# Fitting an antibody to a charged loop and its aromatic neighbours

A site that mixes acidic loop residues, aromatic rings and basic helical side chains poses a chemical problem: a binder must cover the nonpolar surfaces while giving a partner to each polar group it takes out of water. Here the site belongs to glucose-1-phosphate thymidylyltransferase from Kryptobacter tengchongensis, and the binder is an antibody Fv. All structures and outcomes are computational predictions, and none comes from an assay.

Target sequence: MFVGLTMGDHSKSGINLMFNTGTVVGVSCNIYGAGLPPKFIPSFSWGGAEDGFVTYRIDKAIEVAKRVMARRKVQFTEVDEKLFRKVFELTQEERERNGVKD

Starting Fv: VH: EVQLLESGGGLVQPGGSLRLSCAASGFTLNPYYSSWVRQAPGKGLEWVSAISLVRDKTYYADSVKGRFTISRDNSKNTLYLQMNSLRAEDTAVYYCAKEEPHDVYWGQGTLVTVSS VL: DIQMTQSPSSLSASVGDRVTITCRASQSINNNLNWYQQKPGKAPKLLIYAAYILQSGVPSRFSGSGSGTDFTLTISSLQPEDFATYYCQQFYSSSSRTFGQGTKVEIK

Folding the sequences together gives this model.
């Protein structure tokens, strides 16, 4: 799904979106809109520079990941789902510290 | 599955007021950006107003600024549009739309008619 | 605000034809553009998310392309159920989500 500029799996951004040097984007992020995003975007964040970020609901993130992987003829497995849910739990505190609203 | 249901439309005289509601049911959504979009008879879609979830910011098209107020009640999972000082050109079907990554959910619309 | 200009405003086509609809933004919106289909008396239906992503249940004859300012919706082989009005919408700006004027696709 994603590669480039230190982006985690299943994250998406707009083409030509500007990032600060050394920006890190977590797993399953959706970044859209105008402006320069922060240098760290925790896993499961959704939003952009103008409006800020909300938690990307885990059930929705899984549903979209299944659709995206199916387009590439890759199955999203039970192992993938357990991994997504675990990463979601483990990164909750990072989202809170970085102002990502639930 | 997620369903949006608009209500509160009807016939009103110029200068009058109406309050539209958009209730969401099914999964609890956390929509990033929720909008009202209208369509006058025989015309195209016109974005009217929106509210951003994170910063609770509200946005309005120039044609409605100062007359319309968007708001929400998260406890009822409901979006509102207060429409004051209504004009004939506000006659339209009003839709609510809620954005999520890879999806936009729409209601069926509610008709507002502003006529003497 | 970001102006969205669709072309053409209407077209006539036969079943089986290739149909191309364009949408131009007044400034770069990256890939933050959606395509909708609308039939009379119905709410708009999302066809293409973020310029290229085909929604579930949308036939593969629909495709989207473009980025920046110029975007295209293509129907590779028009079917009877595709006669409708099509809209683009930018979702780049927080201050508005402007639509194109629409393109009505009619039976020739």
């Amino acid at each position: 799904m994603f590669v480039g500029l230190t982006m985690g799996d299943h994250s998406k951004s707009g083409i030509n979106l500007m990032f600060n040097t050394g920006t890190v984007v977590g797993v399953s992020c959706n970044i859209y809109g105008a402006g320069l995003p922060p240098k760290f975007i925790p896993s499961f964040s959704w939003g952009g520079a103008e409006d800020g970020f909300v938690t990307y609901r885990i059930d929705k993130a899984i549903e979209v990941a299944k659709r995206v992987m199916a387009r590439r003829k890759v199955q999203f497995t039970e192992v993938d789902e357990k991994l997504f849910r675990k990463v979601f739990e483990l990164t909750q505190e990072e989202r809170e510290r970085n102002g990502v609203k639930d | 599955e997620v369903q949006l249901l608009e209500s509160g439309g009807g016939l009103v005289q110029p200068g009058g007021s109406l309050r539209l509601s958009c209730a969401a049911s099914g999964f609890t959504l956390n929509p990033y950006y929720s909008s009202w979009v209208r369509q006058a008879p025989g015309k195209g879609l016109e974005w009217v107003s929106a509210i951003s979830l994170v910063r609770d910011k509200t946005y309005y098209a120039d044609s409605v600024k100062g007359r319309f107020t968007i708001s929400r009640d998260n406890s009822k999972n409901t979006l509102y549009l207060q429409m004051n000082s209504l004009r004939a050109e506000d006659t339209a079907v009003y839709y609510c739309a809620k954005e999520e990554p890879h999806d936009v959910y729409w209601g069926q619309g509610t008709l507002v008619t502003v006529s003497s | 605000d970001i102006q969205m200009t669709q072309s053409p405003s209407s077209l006539s086509a036969s079943v089986g034809d290739r149909v191309t609809i364009t949408c131009r933004a007044s400034q770069s919106i990256n890939n933050n553009l959606n395509w909708y289909q609308q039939k009379p008396g119905k709410a708009p239906k999302l066809l293409i998310y973020a310029a290229y992503i085909l929604q579930s249940g949308v036939p593969s004859r629909f495709s989207g392309s473009g980025s920046g300012t110029d975007f295209t919706l293509t129907i590779s082989s028009l079917q009877p159920e595709d006669f409708a009005t099509y809209y683009c919408q930018q979702f780049y700006s927080s201050s508005s989500r402007t639509f194109g004027q629409g393109t009505k696709v009619e039976i020739k």

Numbering is sequential along each chain. Binder residues are marked HC (heavy chain) or LC (light chain), and unmarked residues belong to the target. Each mutant is made from, and compared with, the reference, meaning the best design so far.

## HC Tyr32 to His and HC Asp103 to Tyr

HC Tyr32, in CDR-H1, lies against Trp46, Gly47, Asp51 and Val54 and hydrogen bonds to the Gly52 backbone. HC Asp103, in CDR-H3, forms salt bridges with Lys60 and Arg67. Substituting His and Tyr, respectively, is predicted to weaken binding greatly, so the starting design remains the reference. The mutant cannot be placed reliably. Lost charge pairing is a plausible cause, but neither substitution is isolated.

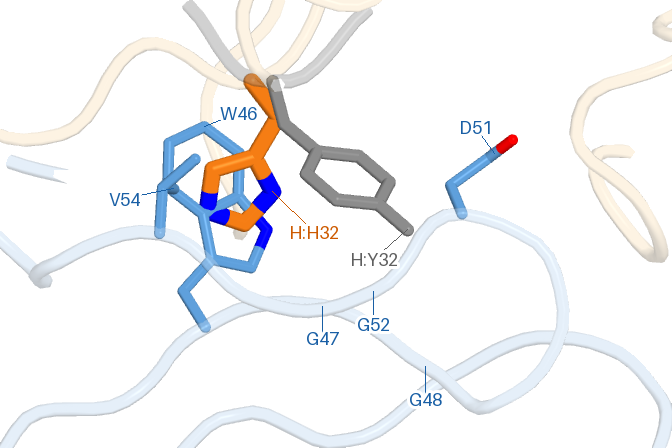
HC Tyr32 to His, laid onto the reference pose, with the old side chain gray, the new one orange and target residues, including Trp46 and Asp51, blue. Dashes in these pictures mark polar contacts in a single prediction; the text follows the consensus of the predictions, so the two can differ.

## HC Arg55 to Tyr and LC Tyr49 to Trp

HC Arg55, in CDR-H2, touches Asp51 and hydrogen bonds to the Glu50 backbone, while framework residue LC Tyr49 only grazes target Tyr32. With both substituted, predicted affinity increases, and this mutant becomes the reference. HC Tyr55 still meets Asp51, HC Lys57 takes over the backbone bond, and LC Trp49 rests against target Tyr32. The larger indole probably covers that ring better, although either substitution could contribute.

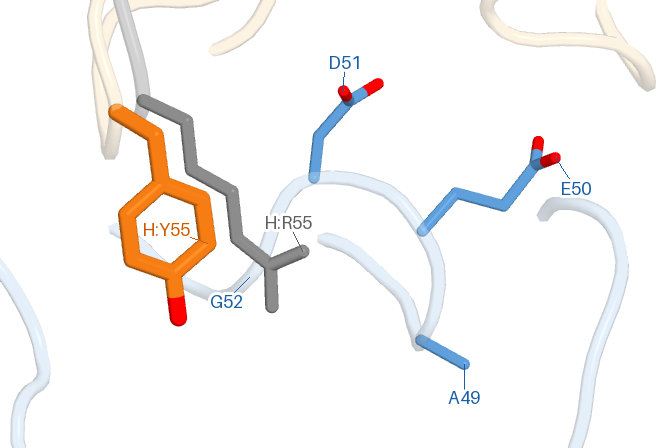
HC Arg55 to Tyr beside target Glu50 and Asp51.

## HC Ser52 to His and LC Asn31 to Met

HC Ser52, in CDR-H2, sits against Asp51, and LC Asn31, in CDR-L1, against Ile15. In the mutant, the modelled interface deteriorates. The histidine only brushes Asp51 and Val54, and the methionine finds no lasting partner. A ring may fit poorly in the serine's space, though losing the Ile15 contact could also matter.

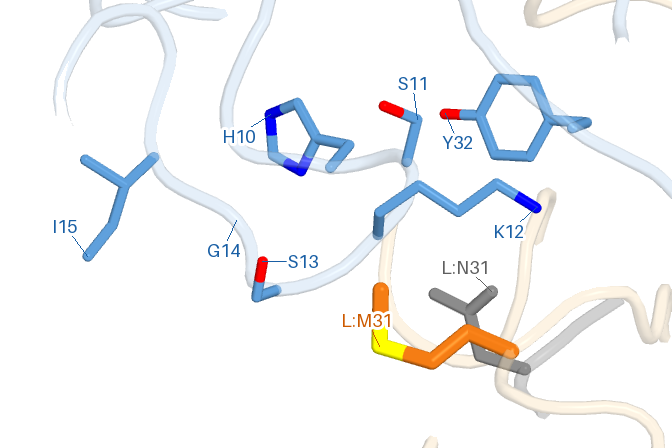
LC Asn31 to Met near target Gly14 and Ile15.

## HC Tyr32 to Ser

This substitution removes the ring covering Trp46, Gly47, Asp51 and Val54. Predicted affinity is essentially unchanged, and the reference stands. Serine scarcely reaches Trp46, but HC Leu53 now meets Trp46 and Val54, and HC Pro31 also meets Val54. These neighbours appear to compensate for the missing ring.

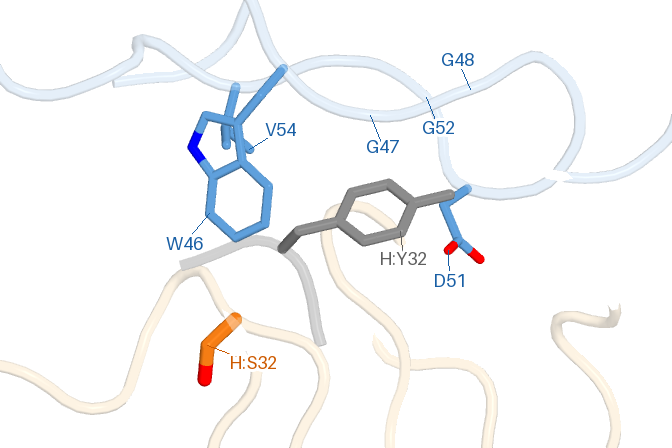
HC Tyr32 to Ser beside target Trp46, Asp51 and Val54.

## HC Tyr32 to Leu and HC Asp103 to Glu

HC Tyr32 covers the Trp46 patch, and HC Asp103 pairs with Lys60 and Arg67. With Leu and Glu in their places, predicted binding stays about level, and neither is kept. Leucine retains Trp46, Asp51 and Val54, while glutamate pairs with Lys60 alone. Preserving nonpolar bulk and negative charge may be enough.

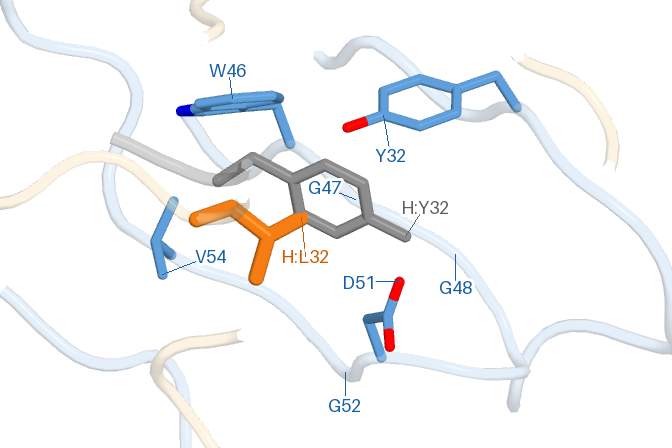
HC Tyr32 to Leu facing target Trp46, Asp51 and Val54.

## HC Tyr32 to Thr and HC Tyr55 to Phe

Both tyrosines touch Asp51, and HC Tyr32 also covers the Trp46 patch. The modelled interface is about as good after these substitutions as before, so the reference holds. Threonine makes no persistent contact, and phenylalanine only skims Lys101. HC Leu53 gains contacts with Trp46 and Asp51, again suggesting compensation by a neighbour.

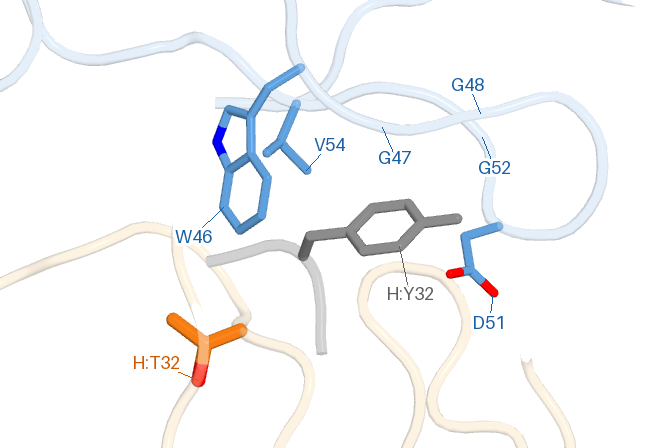
HC Tyr32 to Thr near target Trp46 and Asp51.

## LC Ser56 to Gln and LC Tyr92 to Arg

LC Ser56, in CDR-L2, lightly touches Arg67. LC Tyr92, in CDR-L3, lies over Gly33 and Ala34, with a backbone hydrogen bond to the latter. The two substitutions are predicted to weaken binding. Glutamine remains marginal, arginine hardly engages the loop, and LC Asn32 loses its hold on target Tyr32 and Gly33. A flat ring probably suits these small loop residues better than a flexible, charged chain.

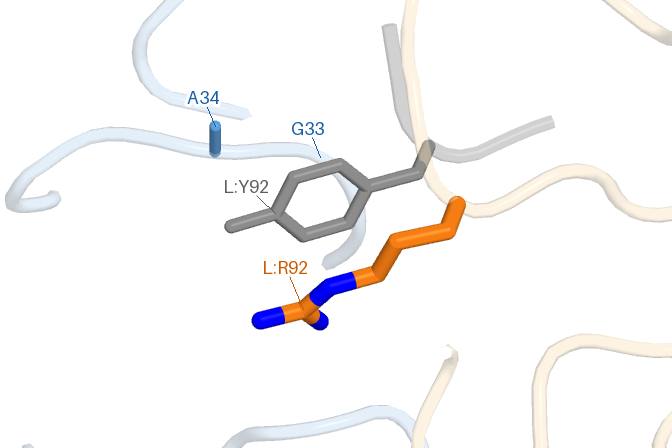
LC Tyr92 to Arg beside target Gly33 and Ala34.

## HC Tyr59 to Asn and LC Asn30 to Leu

HC Tyr59, in CDR-H2, hydrogen bonds to Asp51. LC Asn30, in CDR-L1, touches Ile15 and Asn16 and bonds to the Ile15 backbone. Substituting both leaves predicted affinity much the same, and the reference is retained. The asparagine loses Asp51, while the leucine settles against Asn16 and Leu17. New nonpolar contact may offset the lost hydrogen bonds.

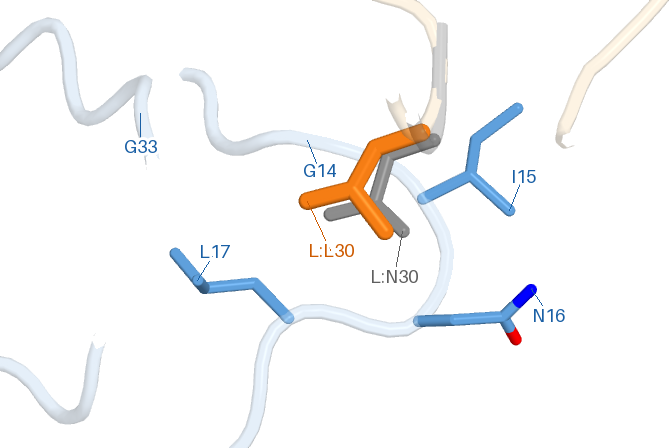
LC Asn30 to Leu near target Ile15, Asn16 and Leu17.

## HC Leu29 to Tyr and HC Tyr32 to Trp

In CDR-H1, HC Leu29 has no stable target contact, whereas HC Tyr32 covers the Trp46 patch. With Tyr and Trp installed, the modelled interface improves, and both are carried forward. HC Tyr29 reaches Arg57 and Asp102, HC Trp32 keeps its predecessor's partners, and HC His102 gains a hydrogen bond to Tyr56. Broader coverage by the indole may help, but the credit cannot be divided.

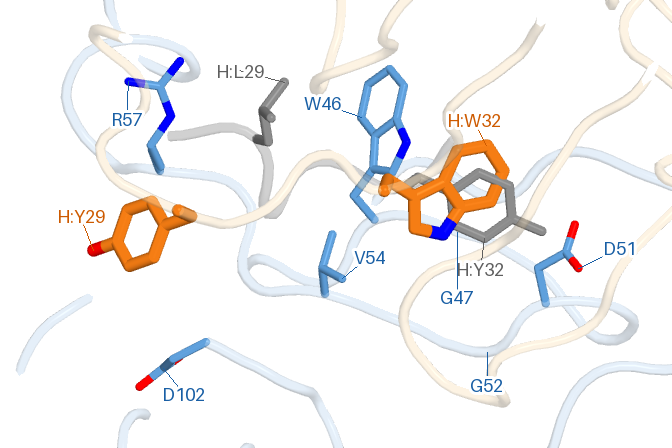
HC Tyr32 to Trp and HC Leu29 to Tyr with target Trp46, Asp51, Arg57 and Asp102.

## LC Tyr52 to Ala and LC Tyr92 to Lys

LC Tyr52, in CDR-L2, lacks a consistent partner, while LC Tyr92 covers Gly33 and Ala34. Predicted affinity decreases in this mutant. The alanine backbone bonds to Arg71, and lysine keeps the backbone bond to Ala34 but rests only against Gly33. As with arginine, losing the LC Tyr92 ring is a likely cost, though both mutants carry a second substitution.

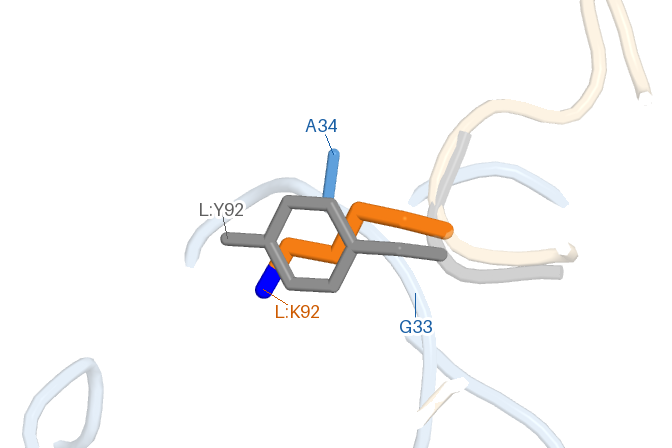
LC Tyr92 to Lys beside target Gly33 and Ala34.

## HC Tyr59 to Asp and LC Ser94 to Thr

HC Tyr59 hydrogen bonds to Asp51, and LC Ser94, in CDR-L3, to both Glu50 and Asp51. Changing them together is predicted to weaken binding. The pose shifts, aspartate finds no steady partner, and threonine bonds to Glu50 but merely touches Asp51. Added negative charge near an acidic loop may be repulsive, and threonine's methyl group may disturb the hydrogen bond geometry.

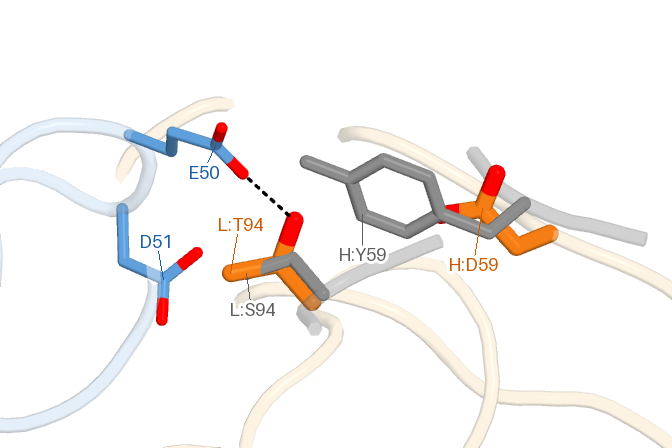
LC Ser94 to Thr and HC Tyr59 to Asp around target Glu50 and Asp51.

## HC Tyr29 to Gly

This substitution deletes the side chain touching Arg57 and Asp102. It is predicted to strengthen binding, and the mutant becomes the reference. Glycine itself hardly meets Arg57, but the HC Thr28 backbone now bonds to that residue, while HC Asn30 touches Val54 and bonds to the Thr55 backbone. Glycine's small size and flexibility probably let CDR-H1 settle closer.

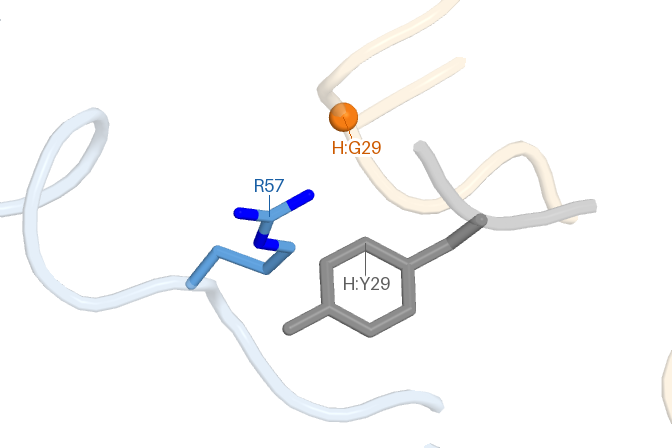
HC Tyr29 to Gly near target Arg57, with the old binder laid onto the new pose.

## LC Asn32 to His

LC Asn32, in CDR-L1, rests against target Tyr32 and hydrogen bonds to the Gly33 backbone. With histidine, the modelled interface deteriorates. Both interactions persist and packing against Gly33 is added, so the contacts do not explain the result.

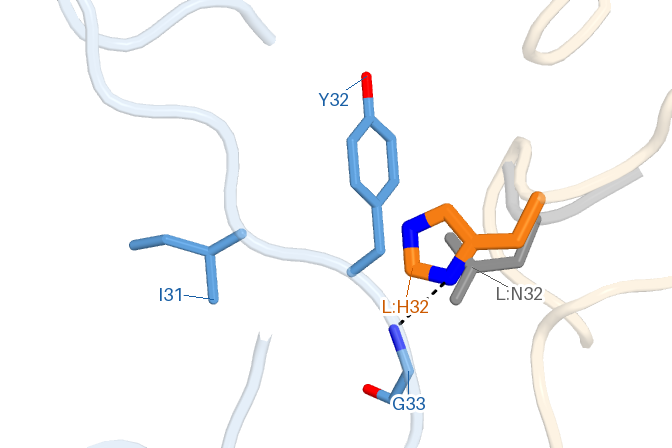
LC Asn32 to His beside target Tyr32 and Gly33.

## HC Pro31 to Lys and HC Pro101 to Tyr

HC Pro31, in CDR-H1, grazes Val54, and HC Pro101, in CDR-H3, lies against Trp46 and Tyr56. Without these prolines, predicted affinity decreases. Lysine makes no lasting contact. Tyrosine adds contacts with Arg57 and Lys60 and bonds to the Thr55 and Arg57 backbones, but HC Thr28 and HC Asn30 lose their bonds to that stretch. The new ring may displace CDR-H1, and proline's rigidity may also be missed.

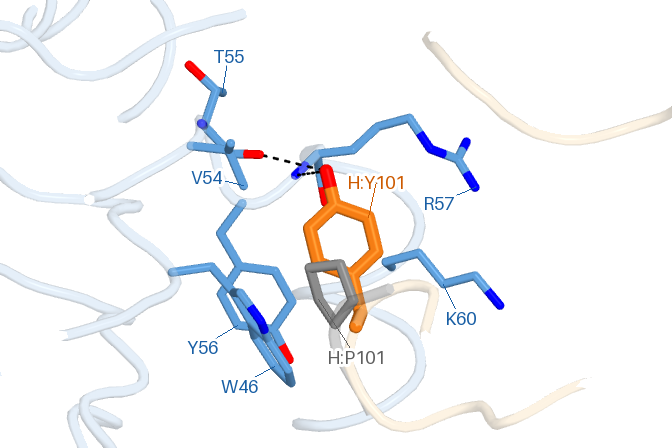
HC Pro101 to Tyr among target Trp46, Thr55, Tyr56 and Arg57.

## HC Val54 to Gln

HC Val54, in CDR-H2, fits against Gly52 and Lys101. Glutamine here is predicted to weaken binding sharply. It keeps Lys101 and bonds to the Phe53 backbone, but HC Asn30 loses contacts with target Val54 and Lys101, and HC Trp32 loses Asp51. A side chain larger than valine seems to unsettle neighbouring CDR-H1.

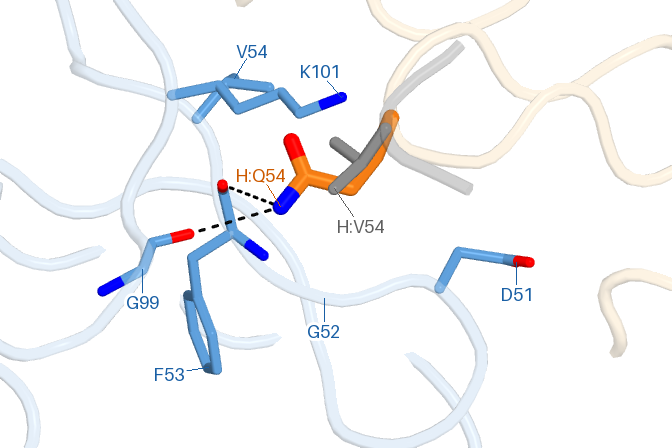
HC Val54 to Gln near target Gly52, Phe53 and Lys101.

## HC Ser52 to Tyr and LC Ser56 to Asn

In the reference, HC Ser52 touches Asp51 and LC Ser56 touches Arg67. With both substituted, the modelled interface deteriorates severely. Asparagine keeps Arg67 and tyrosine meets Asp51 and Val54, but the pose shifts, breaking hydrogen bonds from HC Thr28 and HC Asn30. Together with the earlier histidine, this suggests little room for a ring at HC position 52.

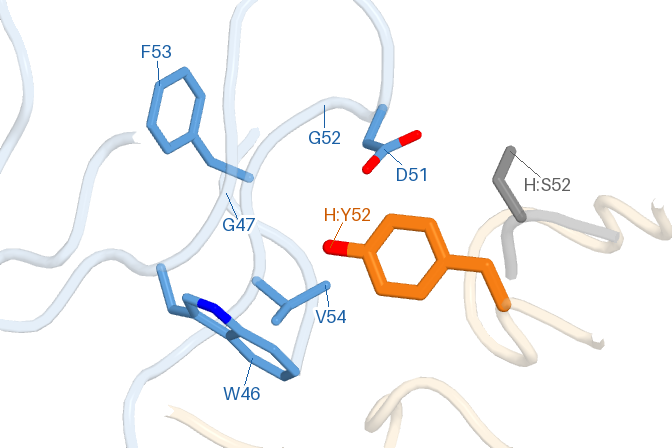
HC Ser52 to Tyr beside target Asp51 and Val54.

## HC Gly29 to Tyr and HC Val54 to Ile

HC Gly29 just brushes Arg57, and HC Val54 meets Gly52 and Lys101. When both are enlarged, predicted affinity decreases steeply. Tyrosine regains Arg57 and isoleucine spreads along Asp51 through Val54, yet the HC Thr28 and HC Asn30 contacts that came with glycine disappear. Reversing that substitution probably explains part of the loss, leaving isoleucine's share uncertain.

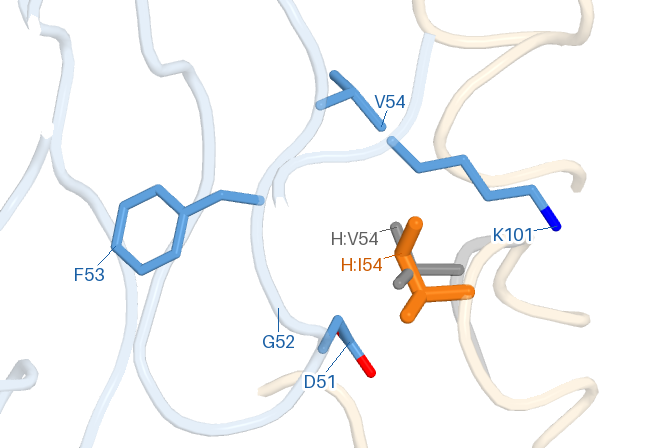
HC Val54 to Ile with target Asp51, Gly52, Phe53, Val54 and Lys101.

## The resulting design

The best design is the reference established by HC Tyr29 to Gly. Relative to the start, it carries HC Leu29 to Gly, HC Tyr32 to Trp, HC Arg55 to Tyr and LC Tyr49 to Trp. Its predicted binding is far stronger, and its interface is modelled with confidence.

Final Fv: VH: EVQLLESGGGLVQPGGSLRLSCAASGFTGNPWYSSWVRQAPGKGLEWVSAISLVYDKTYYADSVKGRFTISRDNSKNTLYLQMNSLRAEDTAVYYCAKEEPHDVYWGQGTLVTVSS VL: DIQMTQSPSSLSASVGDRVTITCRASQSINNNLNWYQQKPGKAPKLLIWAAYILQSGVPSRFSGSGSGTDFTLTISSLQPEDFATYYCQQFYSSSSRTFGQGTKVEIK

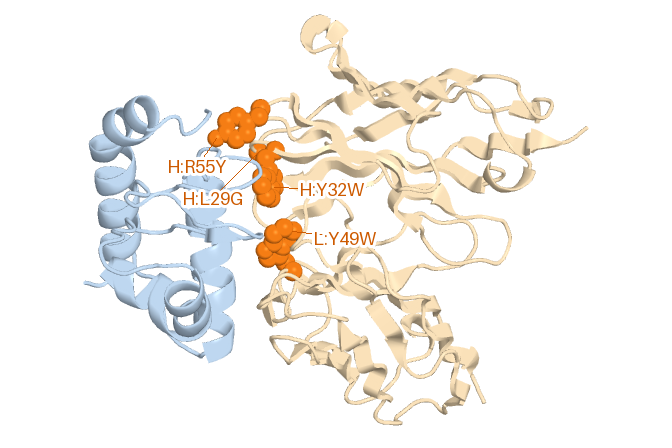
The final complex, with the target pale blue, the binder pale orange and side chains that differ from the start as orange spheres.

## What this target asks of a binder

The predictions favor rings over the target's aromatic and glycine-containing surfaces: HC Trp32, HC Pro101 and HC His102 around Trp46, LC Trp49 and LC Phe91 on target Tyr32, and LC Tyr92 across Gly33 and Ala34. HC position 32 also tolerates Ser, Thr and Leu.

For polar groups, they favor hydrogen bond donors facing Glu50 and Asp51 (LC Ser94, HC Lys57 and the more replaceable HC Tyr59), an acid at HC position 103 opposite Lys60, and LC Asn32 at the Gly33 backbone. They also favor compact residues at HC Gly29, HC Ser52 and HC Val54, apparently so that CDR-H1 can approach Thr55 and Arg57.

The models argue against Gln at HC position 54 and His at LC position 32. Less directly, through paired substitutions, they discourage rings at HC position 52, an acid at HC position 59 and basic chains at LC position 92. A larger side chain's extra contacts are worth little in these predictions if its neighbours lose theirs.